# Substitutions in a minibinder against an AbrB/MazE/SpoVT family protein

The binder covered a largely loop-built surface of a bacterial AbrB/MazE/SpoVT family DNA-binding domain-containing protein. An exposed isoleucine and valine on a short helix led into a loop bearing phenylalanine, arginine and asparagine, with several acidic side chains nearby. All structures and outcomes here came from computational prediction, and no binding was measured in an experiment.

Target sequence: METRTARLSVGHSGGTASAGSYNYKVALPTKWIERLGLGVNNREMELALDGDRIIITPRLTAEEFAENAIKHGHSVYKFSFFDGDRLCSVIFADFTEKQVRADNYTENIVKTAFGRNSTPSWEDFREFLKERCIPGSRSGLNEYLETIGADSSDPLDILPITKGRMAEDDQRLIMEKLS

Starting binder, 75 residues: VTREELKRDVRGLAEHGRRLGFEHPAFGVRIRNVFPGIEKEEILEVIEELKEELSGDPQMVRDLEAVKRVVEAVL

Modelled complex:
């Protein structure tokens, strides 16, 4: 483990010293940045506050996100969202950390899971699953679940049975447990 | 995003909303996901332009009006 001491740089937003708004910066060691594969042409990072620590990681592609989560022993699922036979989106969901990444495979973004939202939240993902699995009316939900043979109203129990199909469109959602 | 792409998206939303139900909670979520980074005024202009272009299809005009109401409510 390599360690280094550092000092925050402090500035003021807006160019005057009147408001209590501050900007904070820290210089990161060049060798550490290079070891992480970051640099002038790859500057995207994620920051996570974990207790009294800030964790800085490179922003991964959706596939790299999934591979890294699997390596850490997380519960990871892949969802493929189709319109007929045309793939529209692929979603990778880390159920341990409650994080998602998605890629679009069609220009018809209305048919994709998250449209132009390139940073879907866990809540966005949960609402999407509900859209595909839960009837719009809650009346008769227990009868619906009994009819299709689902063990619960959990989308993870429904998707293997229905494939996320709805009477209203020709879309389907294929779930695959990766780890 | 080009103007033509935006028109295609709005028309697609009208078709989707007719099938799903414009009052369905998921439709509002889809509206929010289609338009990040696009000014609300531009979206409303496109809706009105499409209503004029498609005025020969009264059902589509009604569907576009429903899309407009959801855009105004969720954006």

In the starting model, the binder's first helix met target I109, V110, R116 and E168. Its second helix lay along the target stretch from I109 to N117 and also reached E131. Every residue named below with a number above 75 belongs to the target, and the rest belong to the binder. Each step was built on and compared with the working design, the best found up to that point.

## Step 1: L13->E + V34->I + I38->L

L13, in the first helix, rested against target V110. V34, in the second, packed against I109 and made a backbone hydrogen bond with R116, which loop residue I38 only grazed.

The modelled interaction got much weaker, and the starting design was retained. E13 still met V110, but I34 barely reached I109 and R116, and L38 had no stable contact. A carboxylate against a nonpolar valine and a loosened fit at position 34 were both plausible costs.

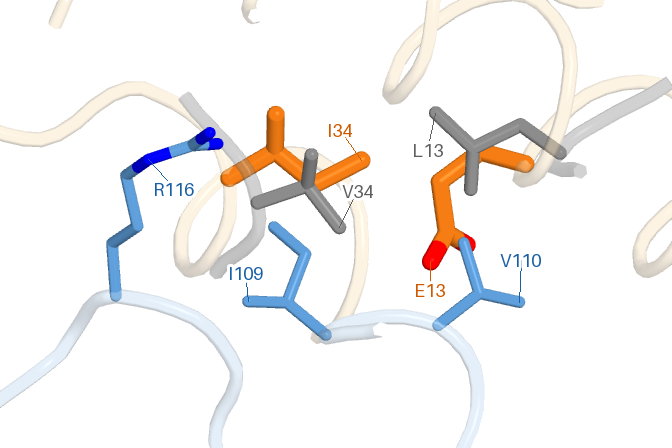
V34->I and L13->E near target I109, V110 and R116, with old side chains in gray, new ones in orange and target residues in blue. Dashes in these pictures mark polar contacts in a single prediction; only those that persist from model to model count as bonds in the text.

## Step 2: H16->D

H16, in the first helix, lightly touched target V110, E131 and D169.

The variant ranked about the same and was not kept. D16 packed against V110 and formed a salt bridge with K111, but R30 lost its hydrogen bond to the V110 backbone, N33 its bond to N117, and R19 its contact with E168. Gains and losses may have cancelled.

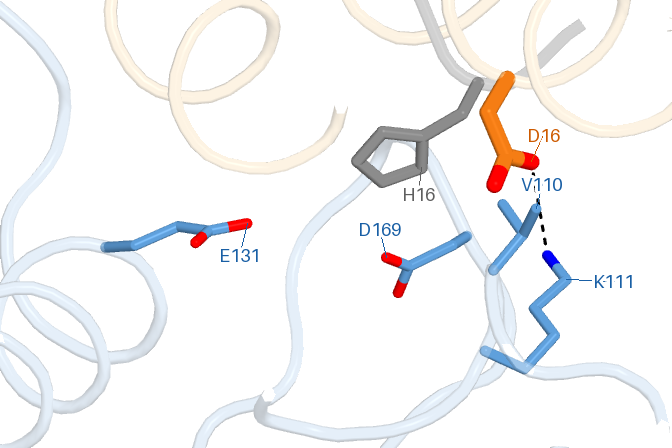
H16->D with target V110, K111, E131 and D169.

## Step 3: N33->R + V34->Y

N33, in the second helix, lay against target F114 and N117 and hydrogen-bonded with R116 and N117. Its neighbor V34 contacted I109 and R116.

The calculation disfavored the pair, which was dropped. R33 formed a salt bridge with E131, while Y34 spread across I109, V110, F114 and G115 and hydrogen-bonded to the target backbone. The binder also shifted, losing the contacts of R19 with E168 and P36 with R116, so the larger side chains may have fitted only by displacing it.

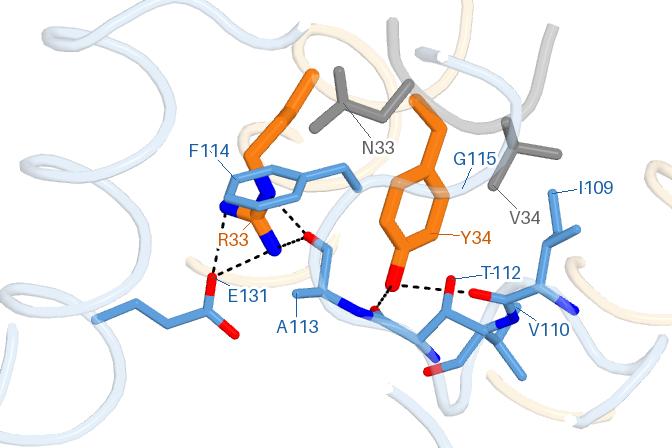
V34->Y and N33->R with target I109, V110, T112 to G115, and E131.

## Step 4: P36->L

P36, in the loop after the second helix, leaned on target R116.

Leucine here was expected to enhance affinity, and the variant became the working design. L36 kept the R116 contact and also reached N117. Its longer nonpolar side chain probably covered more of the target loop, including the aliphatic stem of the arginine.

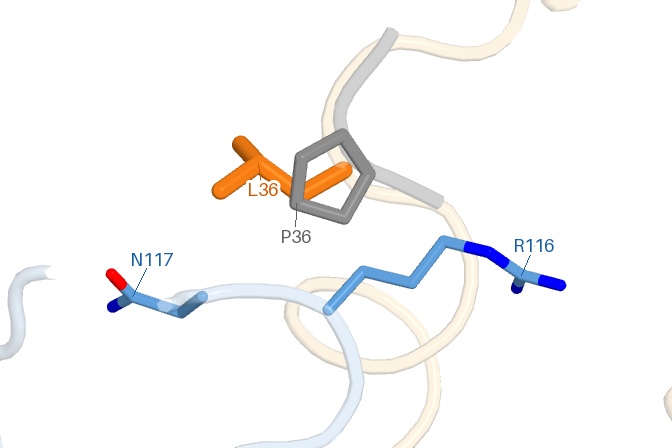
P36->L beside target R116 and N117.

## Step 5: L13->M + R30->Y

L13 contacted target V110. In the working design, R30 of the second helix packed against V110 and hydrogen-bonded to its backbone and to Q171, while lying close to the positively charged R132.

This variant ranked worse and was set aside. M13 stayed on V110, whereas Y30 only brushed F81, V110, T112 and R132. The lost hydrogen bonds or a poorer fit at position 13 could have been responsible.

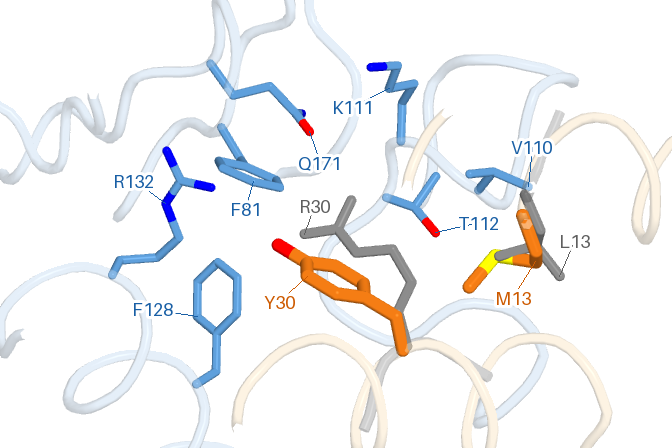
R30->Y and L13->M with target F81, V110, K111, T112, F128, R132 and Q171.

## Step 6: H24->Y + V34->K

Loop residue H24 just reached target M166. V34 now sat against both I109 and V110, with its backbone bond to R116 intact.

The pair was strongly disfavored by the calculation and was discarded. The binder could not be placed reliably, so no new contacts could be read. A long, charged lysine on a nonpolar patch was the likelier cause, though Y24 was not tested separately.

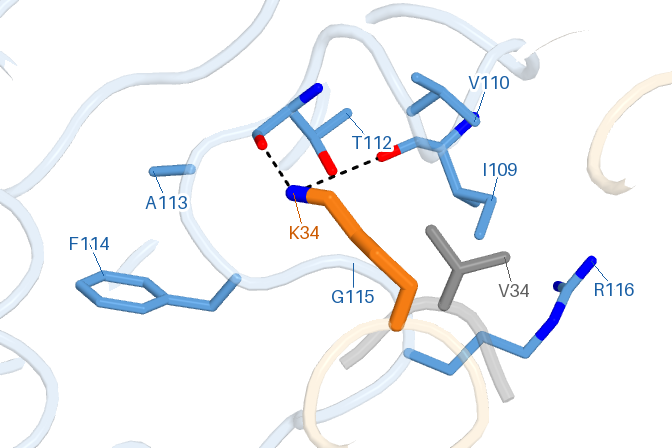
V34->K with target I109, V110 and T112 to R116.

## Step 7: A26->T + R30->S

A26, in the second helix, packed against target E131, and R30 hydrogen-bonded to V110 and Q171.

The predicted interaction was essentially unchanged, so the working design stood. T26 only skimmed E131, and S30 made no lasting contact. The arginine therefore appeared dispensable in this setting, perhaps because repulsion from R132 had offset its hydrogen bonds.

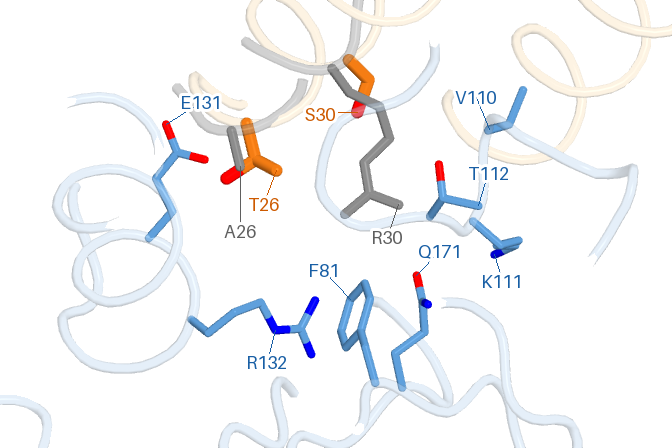
R30->S and A26->T with target F81, V110, K111, T112, E131, R132 and Q171.

## Step 8: V34->Y

This step changed only V34, which lay against target I109 and V110 and bonded through the backbone with R116.

The variant ranked far worse, and valine stayed. Y34 kept those contacts, extended to F114 and G115, and hydrogen-bonded to the backbone of I109, V110 and T112. The added contacts did not explain the result, but the site may have been too tight to take a ring without strain.

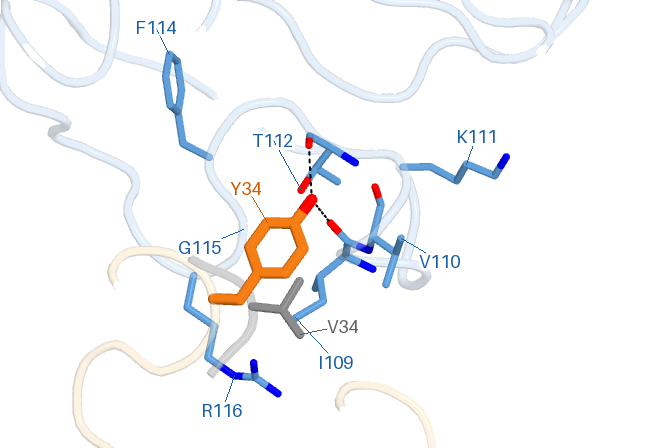
V34->Y with target I109 to T112 and F114 to R116.

## Step 9: D9->H + R19->H + I38->P

In the first helix, D9 packed against target I109 and formed a salt bridge with R116, while R19 grazed E168, D169 and D170. I38 rested on R116.

A large reduction in affinity was predicted, and none of the three was kept. H9 retained I109 but lost the salt bridge, H19 barely met E168, and P38 had no stable contact. L36 also left N117. Binder E39 paired with R116 instead, apparently without compensating. The lost D9 charge and a loop reshaped by proline were both candidate causes.

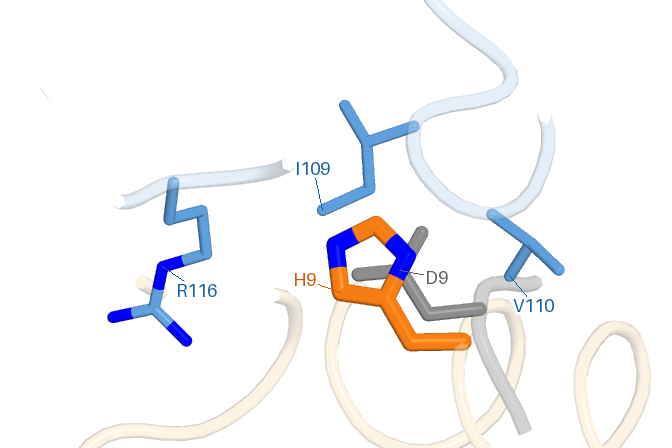
D9->H with target I109, V110 and R116.

## Step 10: R8->L

R8, in the first helix, made only glancing contact with target E107.

The calculation was indifferent, and the working design stayed as it was. L8 made no consistent contact, suggesting that this position contributed little to the interface.

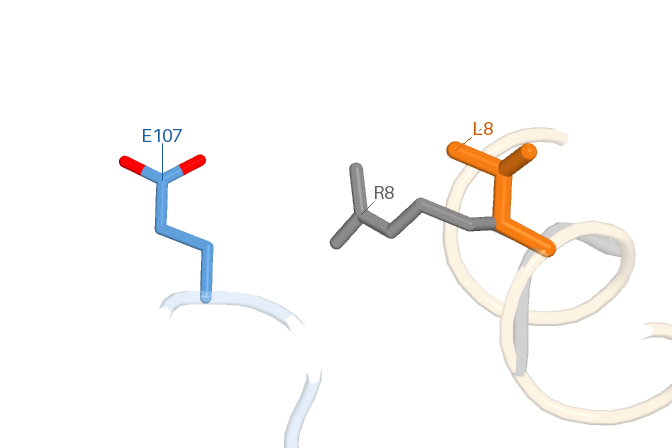
R8->L near target E107.

## Step 11: L13->F

L13 packed against target V110, which also contacted binder V34.

With phenylalanine the modelled interaction became far weaker, so leucine was retained. F13 still touched V110, but V34 no longer did. The rigid ring probably disturbed the joint fit of the two helices around V110. Together with the glutamate and methionine variants, this suggested that leucine's shape mattered as well as its nonpolar character.

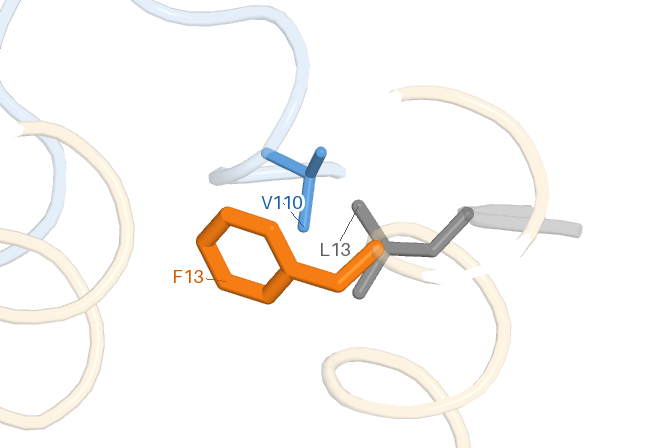
L13->F against target V110.

## Step 12: L20->M + F35->L + I38->L

L20, in the first helix, contacted target E168. F35, ending the second helix, brushed R116, and I38 packed against it.

The calculation favored this combination, and all three substitutions entered the working design. M20 lay against E131, while L35 and L38 touched R116 only lightly. Elsewhere, V29 reached E127 and R30 gained a hydrogen bond to the T112 backbone. The binder may have seated better overall, but no single substitution could be credited.

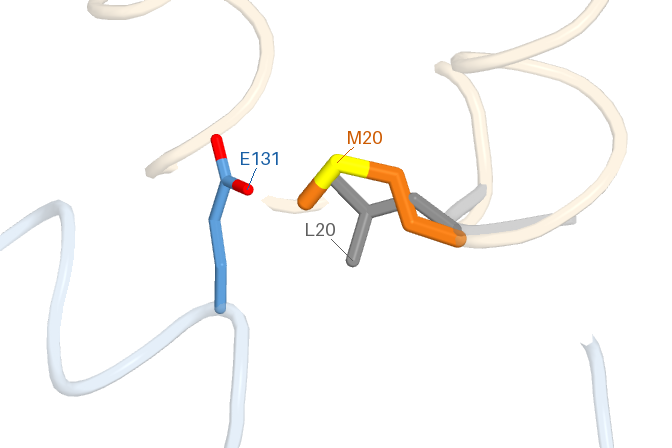
L20->M near target E131, with the old binder superimposed on the new pose.

## Step 13: R19->L

R19 now packed against target E168 and D169 but also lay near the like charge of K111.

The ranking hardly moved, and the substitution was not adopted. L19 only grazed K111 and E168. H16 traded a hydrogen bond with E131 for one with K111, and R30 lost its bond to T112. Relief of the repulsion may have balanced the lost contacts.

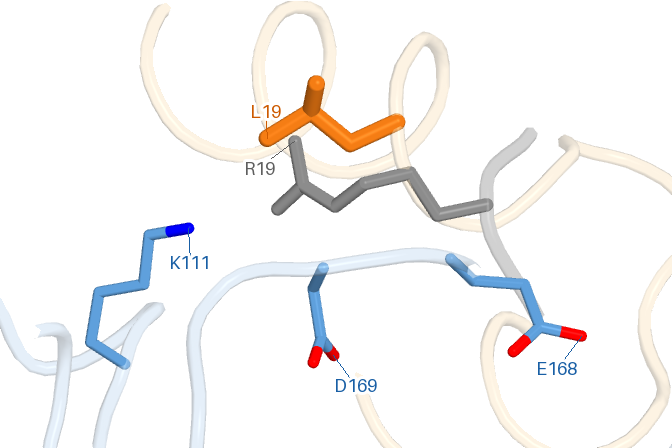
R19->L with target K111, E168 and D169.

## Step 14: H16->Y + M20->H

H16 hydrogen-bonded to target E131, and M20, one helical turn away, packed against the same glutamate.

The modelled interaction got stronger, and both substitutions were carried forward. Y16 kept a hydrogen bond to E131 and added packing against V110. H20 settled against M166, E168 and D169, hydrogen-bonding to D169. R19 was no longer close to K111, although V29 and N33 lost their packing against E127 and N117, respectively. Rings with hydrogen-bond donors plausibly suited this mixed nonpolar and acidic surface, but their separate shares were unknown.

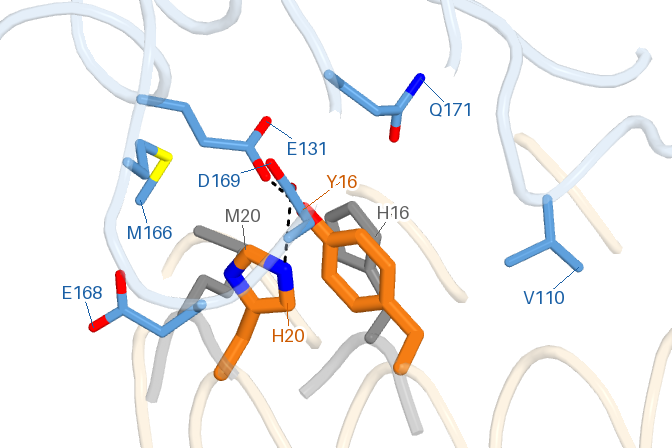
M20->H and H16->Y with target V110, E131, M166, E168, D169 and Q171.

## Step 15: N33->Y + V34->W

N33 lay against target F114 and hydrogen-bonded with the R116 backbone and with N117. V34 contacted I109, V110 and R116.

The double substitution was expected to reduce affinity sharply and was not kept. Y33 met F114, N117 and D124, and W34 covered I109, V110, F114 and G115. Both positions lost their hydrogen bonds, and R30 lost its bond to V110. The bulky rings probably held the helix off the target backbone.

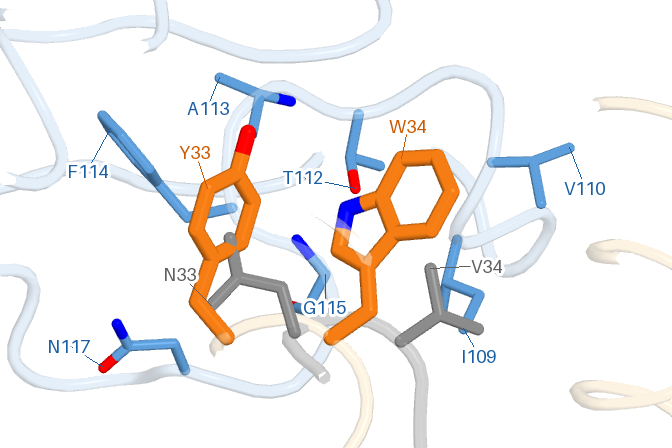
N33->Y and V34->W with target I109, V110, T112 to G115, and N117.

## Step 16: L13->F + Y16->M

L13 and Y16 both packed against target V110, and Y16 also hydrogen-bonded to E131.

This design ranked much worse and was abandoned. No dependable binding pose emerged. F13 alone had been strongly disfavored in step 11 and may have accounted for the result, though methionine also lacked tyrosine's hydrogen-bond donor.

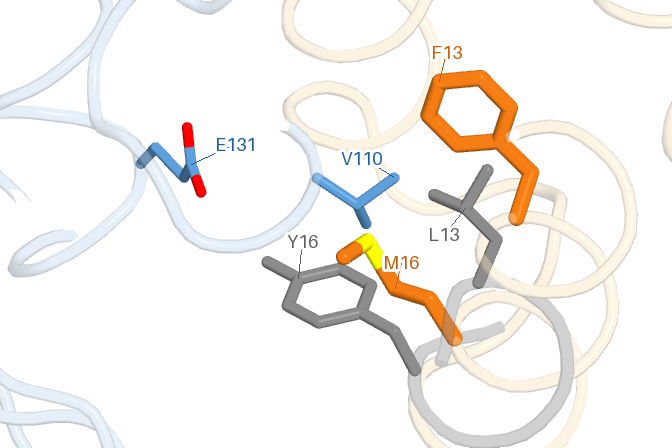
Y16->M and L13->F with target V110 and E131.

## Step 17: R19->M + R30->W + L35->E

R19 grazed target E168, and L35 grazed R116. R30 hydrogen-bonded to the backbone of V110 and T112 and formed a salt bridge with E131.

The calculation heavily disfavored the set, leaving the working design in place. The binder's position was too uncertain to assign contacts. Tryptophan may have crowded a site that had accepted arginine and serine, or E35 may have disturbed the binder's own packing.

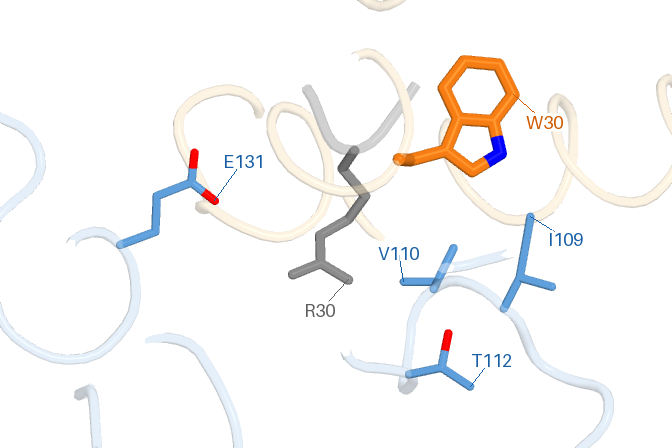
R30->W with target I109, V110, T112 and E131.

## Step 18: V1->Y + N33->Y

V1, at the binder's N terminus, rested on target R116. N33 contacted F114 and hydrogen-bonded with R116 and N117.

The predicted interaction got weaker, and neither substitution was kept. Y1 added a hydrogen bond to R116. Y33 packed against F114, N117 and D124, kept the backbone bond with R116, and exchanged the N117 hydrogen bond for one to D124. That exchange may have been unfavorable, but the two tyrosines were not assessed separately.

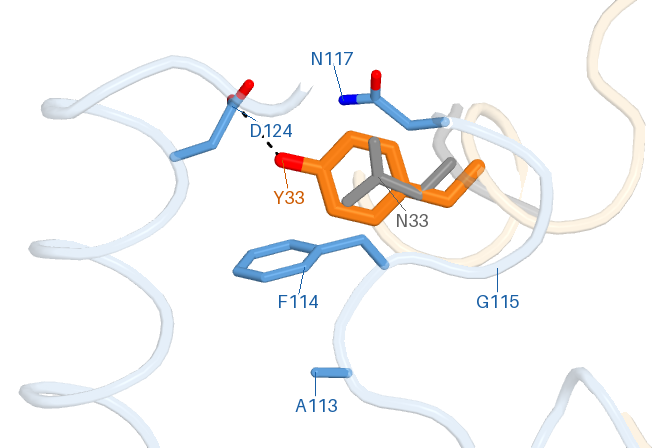
N33->Y with target A113, F114, G115, N117 and D124.

## The final design

The best design was the one from step 14. It differed from the start by H16->Y + L20->H + F35->L + P36->L + I38->L, ranked far better, and had a confidently predicted interface.

Final binder: VTREELKRDVRGLAEYGRRHGFEHPAFGVRIRNVLLGLEKEEILEVIEELKEELSGDPQMVRDLEAVKRVVEAVL

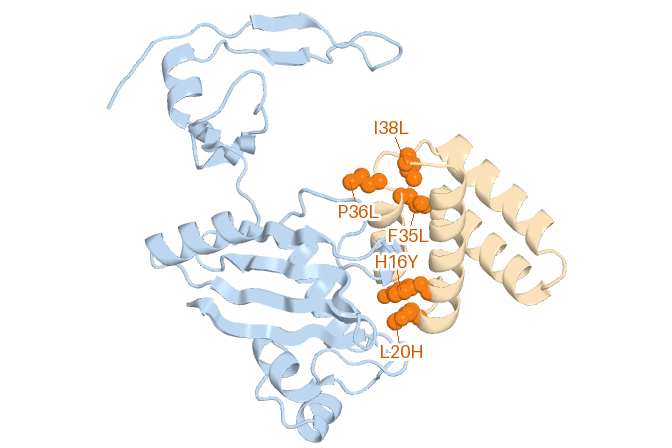
The whole final complex, with the target in pale blue, the binder in pale orange and the side chains that differ from the start as orange spheres.

## What the predictions favored on this target

At target I109 and V110, the predictions favored modest aliphatic side chains, namely binder L13 and V34. Every variant that changed either ranked worse, and aromatic rings were strongly disfavored even as single substitutions. Charged replacements also fared badly, though only in combinations.

Along the target loop from F114 to N117, the favored arrangement had D9 paired with R116, a compact N33 hydrogen-bonding to the loop, and L36 covering R116 and N117, with V1 also resting on R116. Leucine at 36 was the only gain traced to a single substitution. Designs with arginine or tyrosine at 33, or with H9 and P38, were disfavored, always alongside other changes.

Toward acidic E131 and D169, the calculation preferred the ring-shaped hydrogen-bond donors Y16 and H20, introduced together. R30 linked the target backbone to E131, although serine was tolerated there in an earlier design; variants with an aromatic residue at 30 ranked worse. Positions 8 and 19 accepted leucine with little predicted effect. Overall, the predictions favored keeping the snug fit around V110 and adding contacts at its edges, while avoiding extra bulk at the center.